Q: The target is a cell apoptosis-related protein from Apansporoblastina, possibly just one domain of it.

Target sequence: MEKNQMKNDEIIRQILDEKSLISLNNLKHINKEKGNKLQDILIQHFQMVRRLISYEEYCKIVEEIEKNTKTSEIKIKRRSNMYDLEEIE

Starting minibinder: SQEEKDKLLKVIQNLIDGIKNNALSYPILKIHLEEIIKQIGKFSGMSDDEEEELMKRVKRAVKKGSDKELIELAKELKKILKQ

This is the structural model for those sequences.
Amino acid sequence: MEKNQMKNDEIIRQILDEKSLISLNNLKHINKEKGNKLQDILIQHFQMVRRLISYEEYCKIVEEIEKNTKTSEIKIKRRSNMYDLEEIE
Amino acid sequence: SQEEKDKLLKVIQNLIDGIKNNALSYPILKIHLEEIIKQIGKFSGMSDDEEEELMKRVKRAVKKGSDKELIELAKELKKILKQ
Repeated sequence: MEKNQMKNDEIIRQILDEKSLISLNNLKHINKEKGNKLQDILIQHFQMVRRLISYEEYCKIVEEIEKNTKTSEIKIKRRSNMYDLEEIE
Repeated sequence: SQEEKDKLLKVIQNLIDGIKNNALSYPILKIHLEEIIKQIGKFSGMSDDEEEELMKRVKRAVKKGSDKELIELAKELKKILKQ
């Protein structure tokens, strides 16, 4: 029985704060495919890191997706979770 | 469709309100506005050049951190969409 889709919608509401959820829902209204992809990525991030996603972290994840749009690949590592914006040297 | 236009109009207004309340980060605003511009281009028959110009305005306003320019741009998008 495939209940993961409904569970994922419930999970995302528990993973994100209200500001992040509003932003995600706005994106889903603007572009359903991108919004759903972002949601999947956020859930994968939570599953890897096992920590709720603050608005600040949400924004960083969205920025990284924008930077890596050519590959559509999200490279979020534990060290990058410690970079807010390291001055890239 | 008219339903899609109404959804976009509502989201644009939500973005304007979010800017006025400092509720949204600039990277988020940039992504939302750029995606809105792409969707409007589908409805209004916007040329590639017009779309690129609007995209440049979003990027410039975000880089400057100019809430005023972002609100003005969002209001222009509403006007385009209502036509």

A: Every structure and binding outcome here is a computer prediction, not a measurement.

Q: The binder's Gln39, in helix 2, grazes target Ile30 and Asn31. Would swapping in Q39F be an upgrade for binding?

A: No, a predicted downgrade, and the mutant cannot be placed reliably on the target. A rigid aromatic ring may fit this edge poorly. The starting design stays as the reference, our best so far.

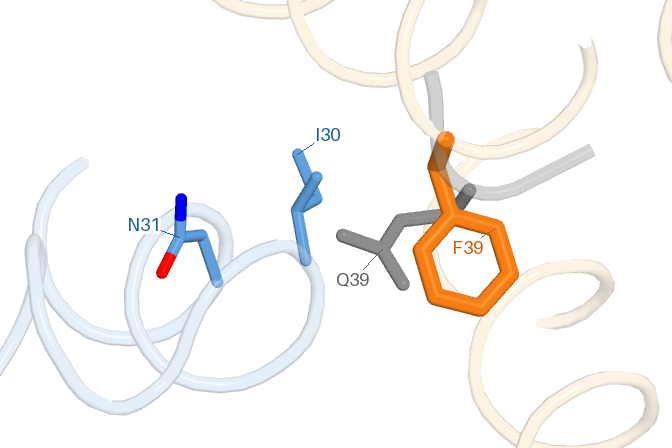
Q39F near target Ile30 and Asn31, with the old side chain gray, the new one orange and target residues blue. The close-ups each come from a single predicted structure, whose polar contacts are dashed; the discussion ignores those that don't recur across predictions.

Q: Binder Lys56, in helix 3, makes no lasting target contact. Does K56D make the association less stable?

A: No, predicted stability is about the same. Asp56 also stays clear of the target, probably why reversing the charge matters so little. The reference is unchanged.

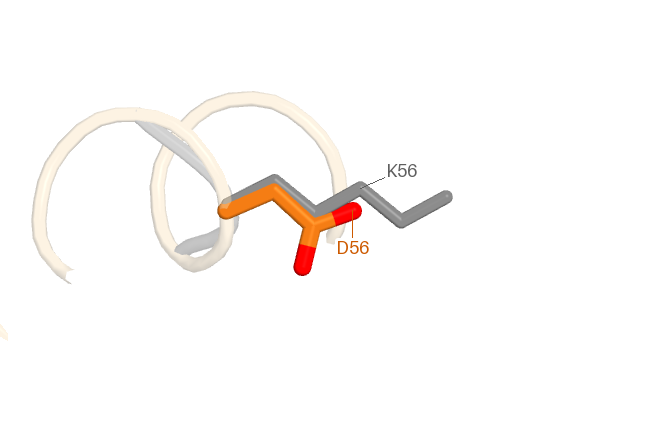
K56D, with the old binder overlaid on the new pose and no target residue close enough to draw.

Q: In binder helix 2, Ile28 rests against target Tyr58, Cys59 and Val62. Glu35 touches target Ile30, hydrogen-bonds to Asn31 and forms a salt bridge with Lys34. Does I28L+E35K cost us binding?

A: Yes, the predicted loss is large, and no dependable pose emerges. A lysine facing target Lys34 could turn attraction into repulsion, but this mutant cannot separate the two substitutions. Neither is kept.

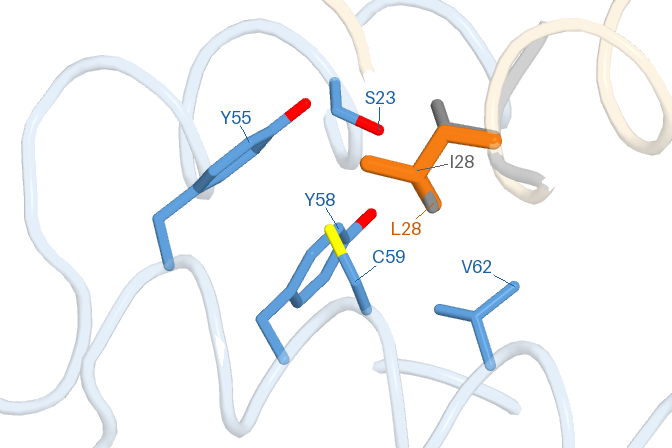
I28L overlaid on the earlier pose, beside target Tyr58, Cys59 and Val62.

Q: Also in helix 2, binder Pro27 touches target Glu63, and Ile31 touches target Val62 and Glu66. Would P27I+I31V be an upgrade?

A: Yes, a large predicted upgrade, and this becomes the reference. Ile27 reaches target Cys59 as well as Glu63. Val31 holds on to Glu66 alone, and binder His32 loses a hydrogen bond to the target's Ser23 backbone. Extra nonpolar contact from Ile27 may explain the gain, though the credit belongs to the pair.

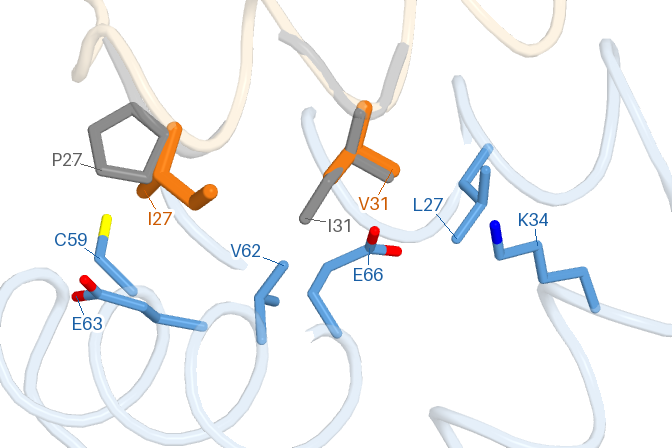
P27I+I31V beside target Cys59, Val62, Glu63 and Glu66.

Q: Binder Lys5, in helix 1, has no regular target contact. In the following loop, the backbones of Ala23 and Ser25 hydrogen-bond to target Lys19 and Tyr55 respectively, and Ser25 lies against Tyr55 and Cys59. Does K5R+A23T+S25A make the association less stable?

A: No, it is predicted to become more stable, giving a new reference. Thr23 and Ala25 preserve those contacts, and Arg5 adds none. The pose shifts, and binder His32 regains its bond to the target's Ser23 backbone. A better-seated loop is plausible, but no single substitution can be credited.

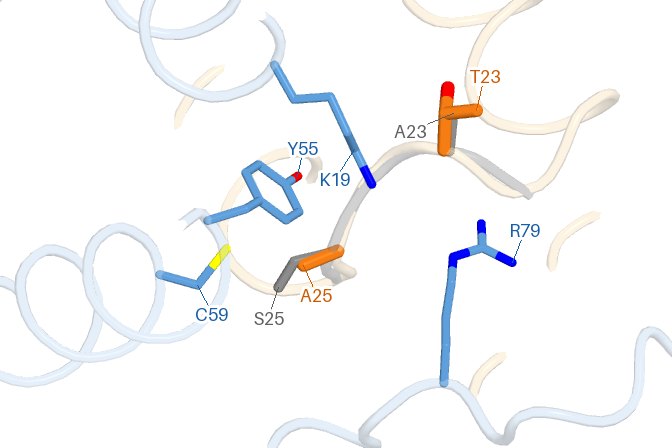
A23T+S25A near target Lys19, Tyr55 and Cys59, with the old binder overlaid on the new pose.

Q: Binder Ile27 now touches target Cys59, Val62, Glu63, Glu66 and Ile76, while Ile71 and Glu72, in helix 4, lie outside the interface. Does I27Y+I71Y+E72M cost us anything?

A: Yes, a great deal of predicted binding is lost, so the reference stands. Tyr27 touches only target Glu63 and Lys75, and the helix 4 residues remain out of contact. New hydrogen bonds from binder Asn14 to target Asn26 and from His32 to Ser23 do not compensate. The ring may be too bulky for this site, though the other substitutions could disturb the binder's fold.

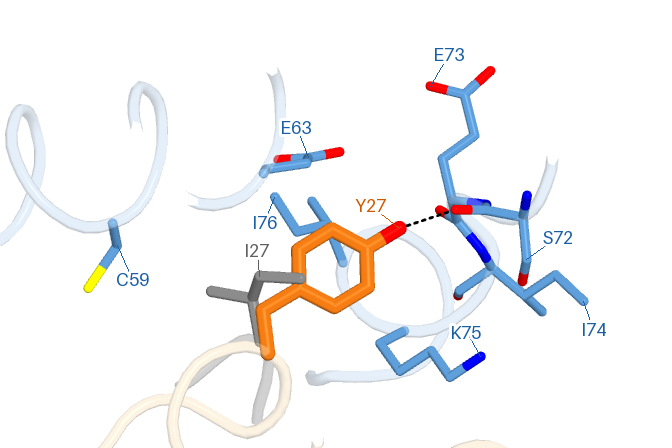
I27Y among target Cys59, Glu63, Lys75 and Ile76.

Q: In binder helix 1, Glu4 has no steady partner and Asn14 brushes target Asn26. Lys59, in helix 3, touches target Ile74. Would E4F+N14H+K59E be an upgrade?

A: Yes, a predicted upgrade, and all three enter the reference. Phe4 skims target His29 and Ile30, His14 still brushes Asn26, and Glu59 has no consistent contact in this model. Such faint contacts do not explain the gain.

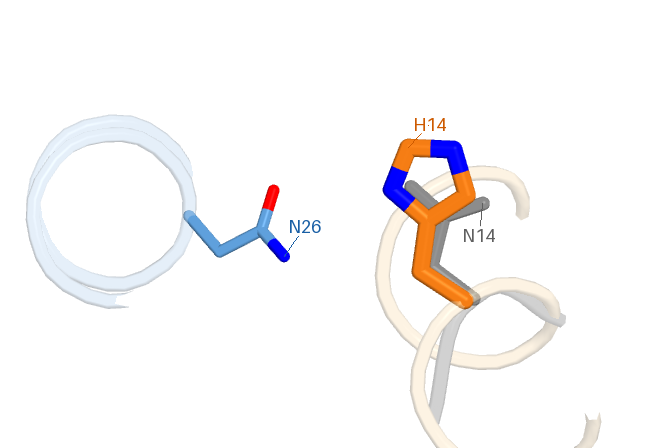
N14H beside target Asn26.

Q: Binder Leu8, in helix 1, leans on target Ile30. Ala25 touches and hydrogen-bonds to target Tyr55, and Glu35 engages target Ile30, Asn31 and Lys34. Does L8T+A25V+E35A make the association less stable?

A: Yes, it is predicted to be less stable, and we keep the reference. Thr8 lets go of Ile30, Val25 trades Tyr55 for target Cys59, and Ala35 retains only Ile30. Binder Val31 and His32 pick up target Leu27 and Asn26 respectively, but the lost hydrogen bonds and salt bridge probably matter more.

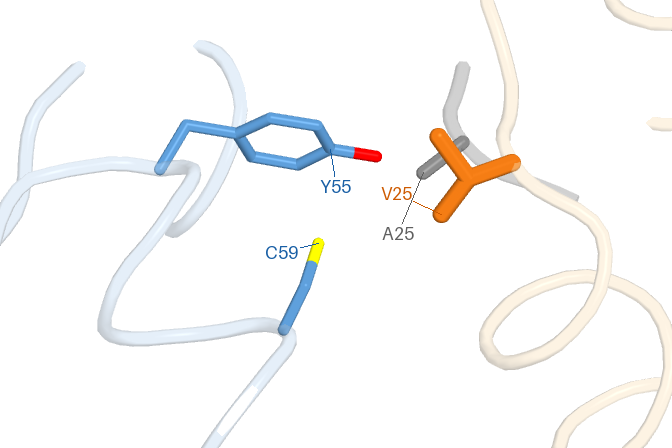
A25V beside target Tyr55 and Cys59.

Q: Binder Leu24, in the loop, grazes target Tyr55. Ile28 sits on target Tyr58, Cys59 and Val62, and Glu35 bonds with target Asn31 and Lys34. Does L24M+I28V+E35Y cost us binding?

A: Yes, the computed loss is large, and the mutant is set aside. Met24 still grazes Tyr55, while the shorter Val28 only skims target Ser23, Tyr55, Tyr58 and Cys59. Tyr35 lies against target Leu27, Ile30 and Lys34 without glutamate's polar bonds. Looser packing and the missing charge could both contribute.

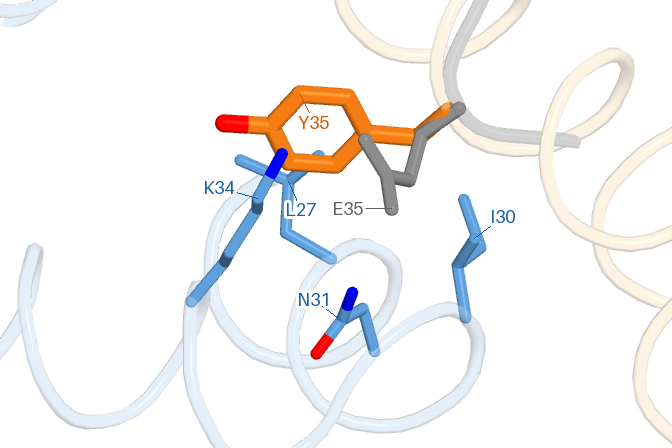
E35Y among target Leu27, Ile30, Asn31 and Lys34.

Q: Binder Val11, in helix 1, touches target Asn26, His29 and Ile30. In helix 2, Ile36 also meets Ile30, and Ile28 occupies its Tyr58, Cys59 and Val62 patch. Would V11L+I28L+I36V be an upgrade?

A: No, a predicted downgrade, so the reference holds. Leu28 keeps the patch and adds target Tyr55, but Leu11 loses His29 and Val36 hardly reaches Ile30. Binder His32 also leaves Ile30, and Thr23 loses its bond to target Lys19. Despite gains elsewhere, including binder Phe4 settling on Ile30, the fit around that residue may be poorer.

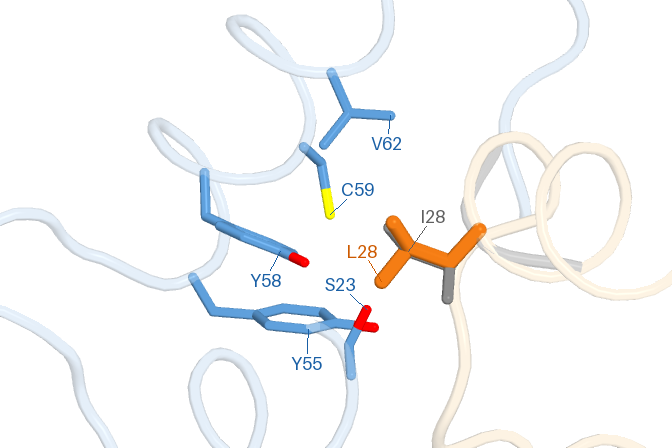
I28L near target Tyr55, Tyr58, Cys59 and Val62, with the old binder overlaid on the new pose.

Q: Binder Leu24 makes only glancing contact with target Tyr55. Does L24I make the association less stable?

A: No, predicted stability rises, and this is the new reference. Ile24 touches Tyr55 just as lightly, but the pose shifts. The contacts offer no explanation; branching nearer the backbone might favor a useful loop shape.

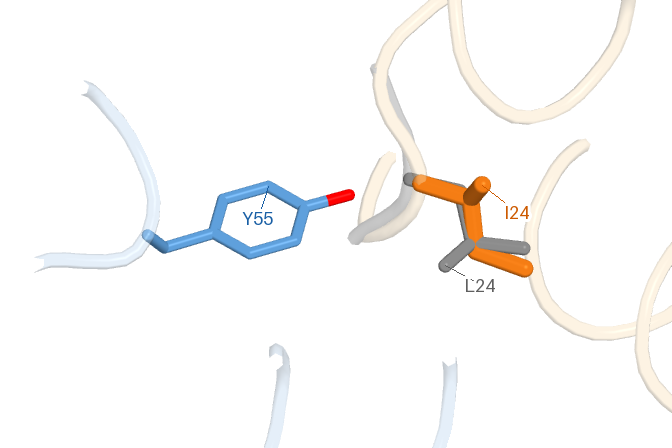
L24I beside target Tyr55.

Q: Binder Leu8 rests on target Ile30, and Ala25 sits against target Tyr55 with a backbone hydrogen bond. Does L8D+A25M cost us anything?

A: Yes, predicted binding drops sharply, and neither is kept. Asp8 scarcely meets Ile30, while Met25 keeps Tyr55 and adds target Cys59. The pose moves, parting binder Val31 from target Val62 and loosening Glu35 against target Asn31. A charge beside nonpolar Ile30, extra bulk in the loop, or both may be responsible.

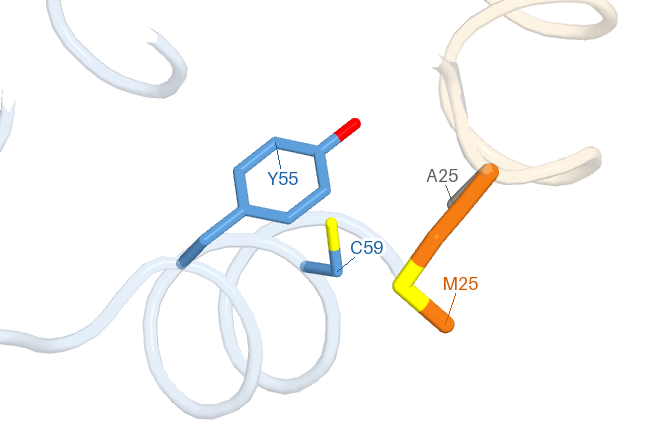
A25M beside target Tyr55 and Cys59.

Q: Binder Val31 touches target Val62 and Glu66. Would V31Q be an upgrade?

A: No, the prediction is more of a wash, and Val31 stays. In a shifted pose, Gln31 touches target Leu27 and Val62, and binder His32 hydrogen-bonds to the target's Ser23 backbone. Lost and gained contacts may roughly cancel.

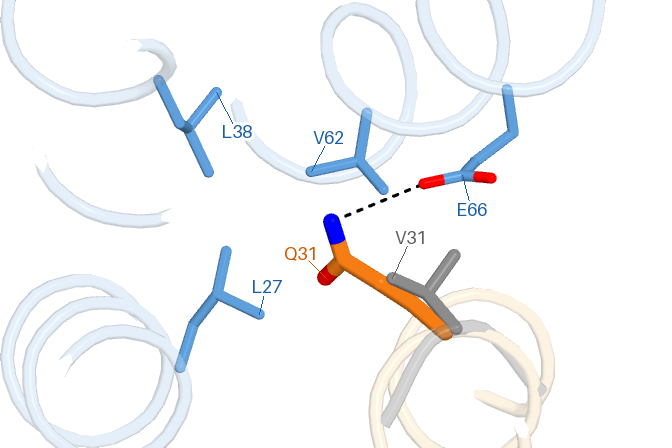
V31Q among target Leu27, Leu38, Val62 and Glu66.

Q: Binder Glu35 touches target Ile30, hydrogen-bonds to Asn31 and pairs with Lys34. Does E35K alone make the association less stable?

A: Yes, far less stable in the prediction, with no trustworthy pose, so Glu35 stays. Lysine presumably replaces the salt bridge with repulsion from Lys34. This could also account for the earlier I28L+E35K result.

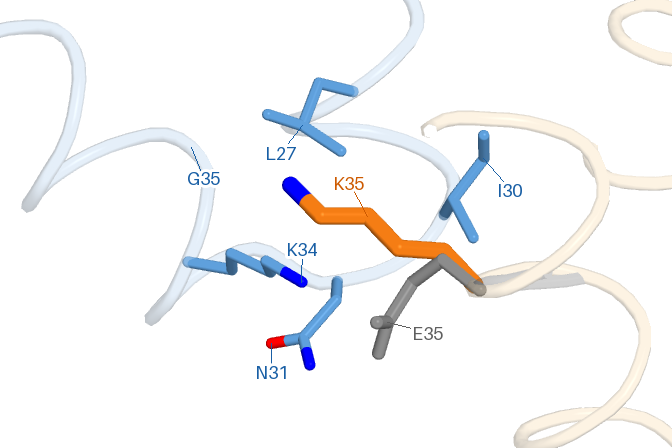
E35K overlaid on the earlier pose, near target Ile30, Asn31 and Lys34.

Q: Binder Ala25 contacts target Tyr55. In helix 2, Glu34 lies near the similarly charged target Glu66, and Ile36 touches target Ile30. Does A25L+E34R+I36L cost us binding?

A: Yes, the predicted cost is large, and the reference is unchanged. Leu25 keeps Tyr55 and adds target Cys59, Arg34 merely brushes Glu66, and Leu36 still meets Ile30. These contacts do not explain the loss. Valine, methionine and leucine at binder position 25 all appear in poorer mutants, suggesting limited room, though none appears alone.

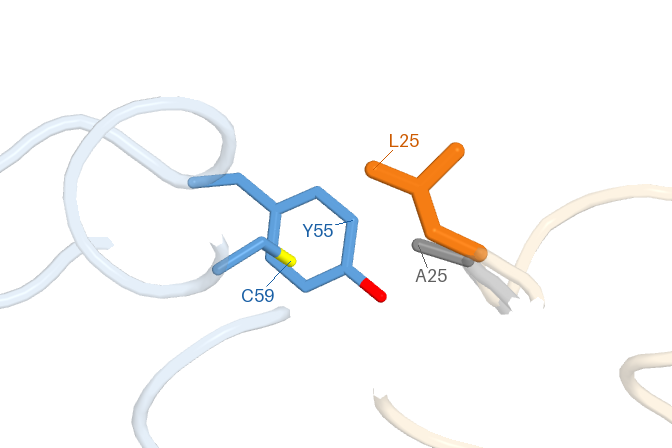
A25L beside target Tyr55 and Cys59.

Q: Binder Ile28 covers target Tyr58, Cys59 and Val62, and Glu35 engages target Ile30, Asn31 and Lys34. In the current model, binder Glu59 forms a salt bridge with target Lys70. Would I28M+E35D+E59M be an upgrade?

A: No, a computed downgrade, and it is not adopted. Met28 keeps its partners, the shorter Asp35 retains only Lys34, and Met59 exchanges its salt bridge for contact with target Ile74. The pose shifts, bringing hydrogen bonds to target Arg79 and Ser80 but breaking binder Thr23's bond to target Lys19. The new bonds apparently fail to offset the losses.

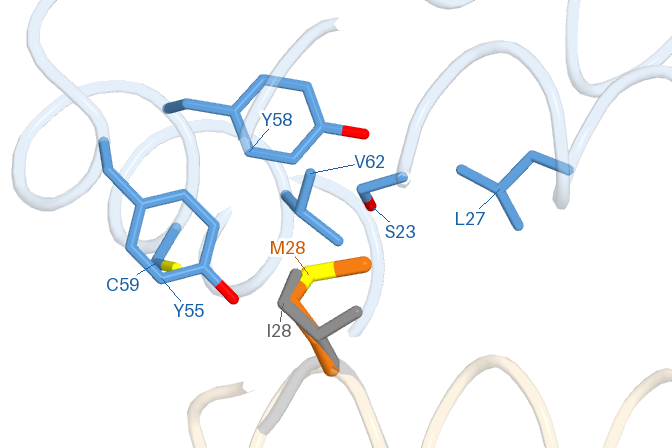
I28M beside target Tyr58, Cys59 and Val62, with the old binder overlaid on the new pose.

Q: Binder Ile28 has those same partners, His32 touches target Ser23, Leu27 and Ile30, and Gln39 now rests on Ile30. Does I28F+H32A+Q39E make the association less stable?

A: Yes, it is predicted to be much less stable, without a credible pose, and nothing is carried forward. Phenylalanine may crowd its patch, alanine may leave a gap, and glutamate puts charge near Ile30, but their effects cannot be separated.

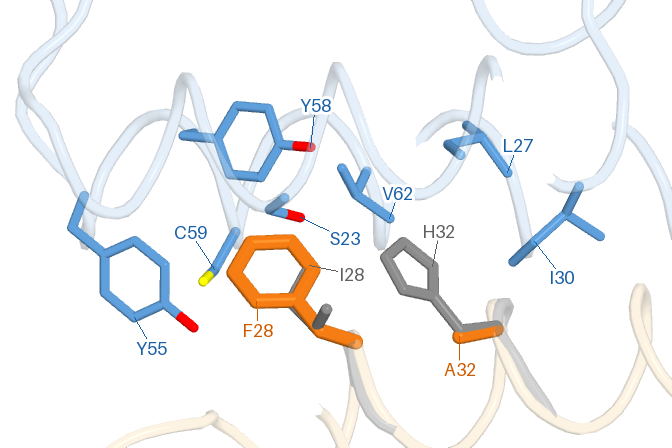
I28F+H32A overlaid on the earlier pose, near target Ser23, Leu27, Ile30, Tyr58, Cys59 and Val62.

Q: Which design is best overall?

A: The reference carrying E4F+K5R+N14H+A23T+L24I+S25A+P27I+I31V+K59E. Its interface is modelled with confidence, and its predicted binding is far better than the starting design's.

Its sequence: SQEFRDKLLKVIQHLIDGIKNNTIAYIILKVHLEEIIKQIGKFSGMSDDEEEELMKRVERAVKKGSDKELIELAKELKKILKQ

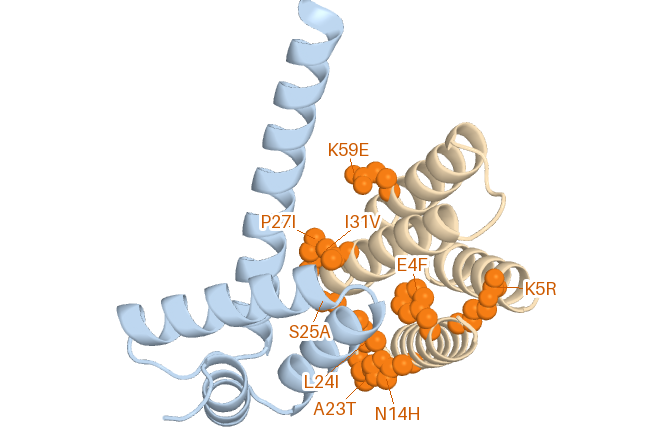
The final complex, with the target pale blue, the binder pale orange and side chains that differ from the start as orange spheres.

Q: What does this target want from a binder?

A: The predictions favor nonpolar cover over two areas. Target Ile30 is surrounded by binder Leu8, Val11, Ile36, His32 and Gln39. Around target Tyr58, Cys59 and Val62, isoleucines suit binder positions 27 and 28, while position 31 accepts valine or glutamine.

They also favor specific polar partners. Glutamate at binder position 35 has the clearest support, reaching both target Asn31 and Lys34. In the final model, binder His14 hydrogen-bonds to target Asn26, and binder Lys30 and Glu59 pair with target Glu66 and Lys70 respectively. The loop does best with Thr23, Ile24 and a small Ala25, its backbone bonding to target Lys19 and Tyr55.

The predictions argue most directly against lysine at binder position 35 and phenylalanine at 39. More tentatively, since these come in combinations, they disfavor aromatic rings at 27 or 28, larger side chains at 25, short polar ones at 8, and trimming His32 to alanine.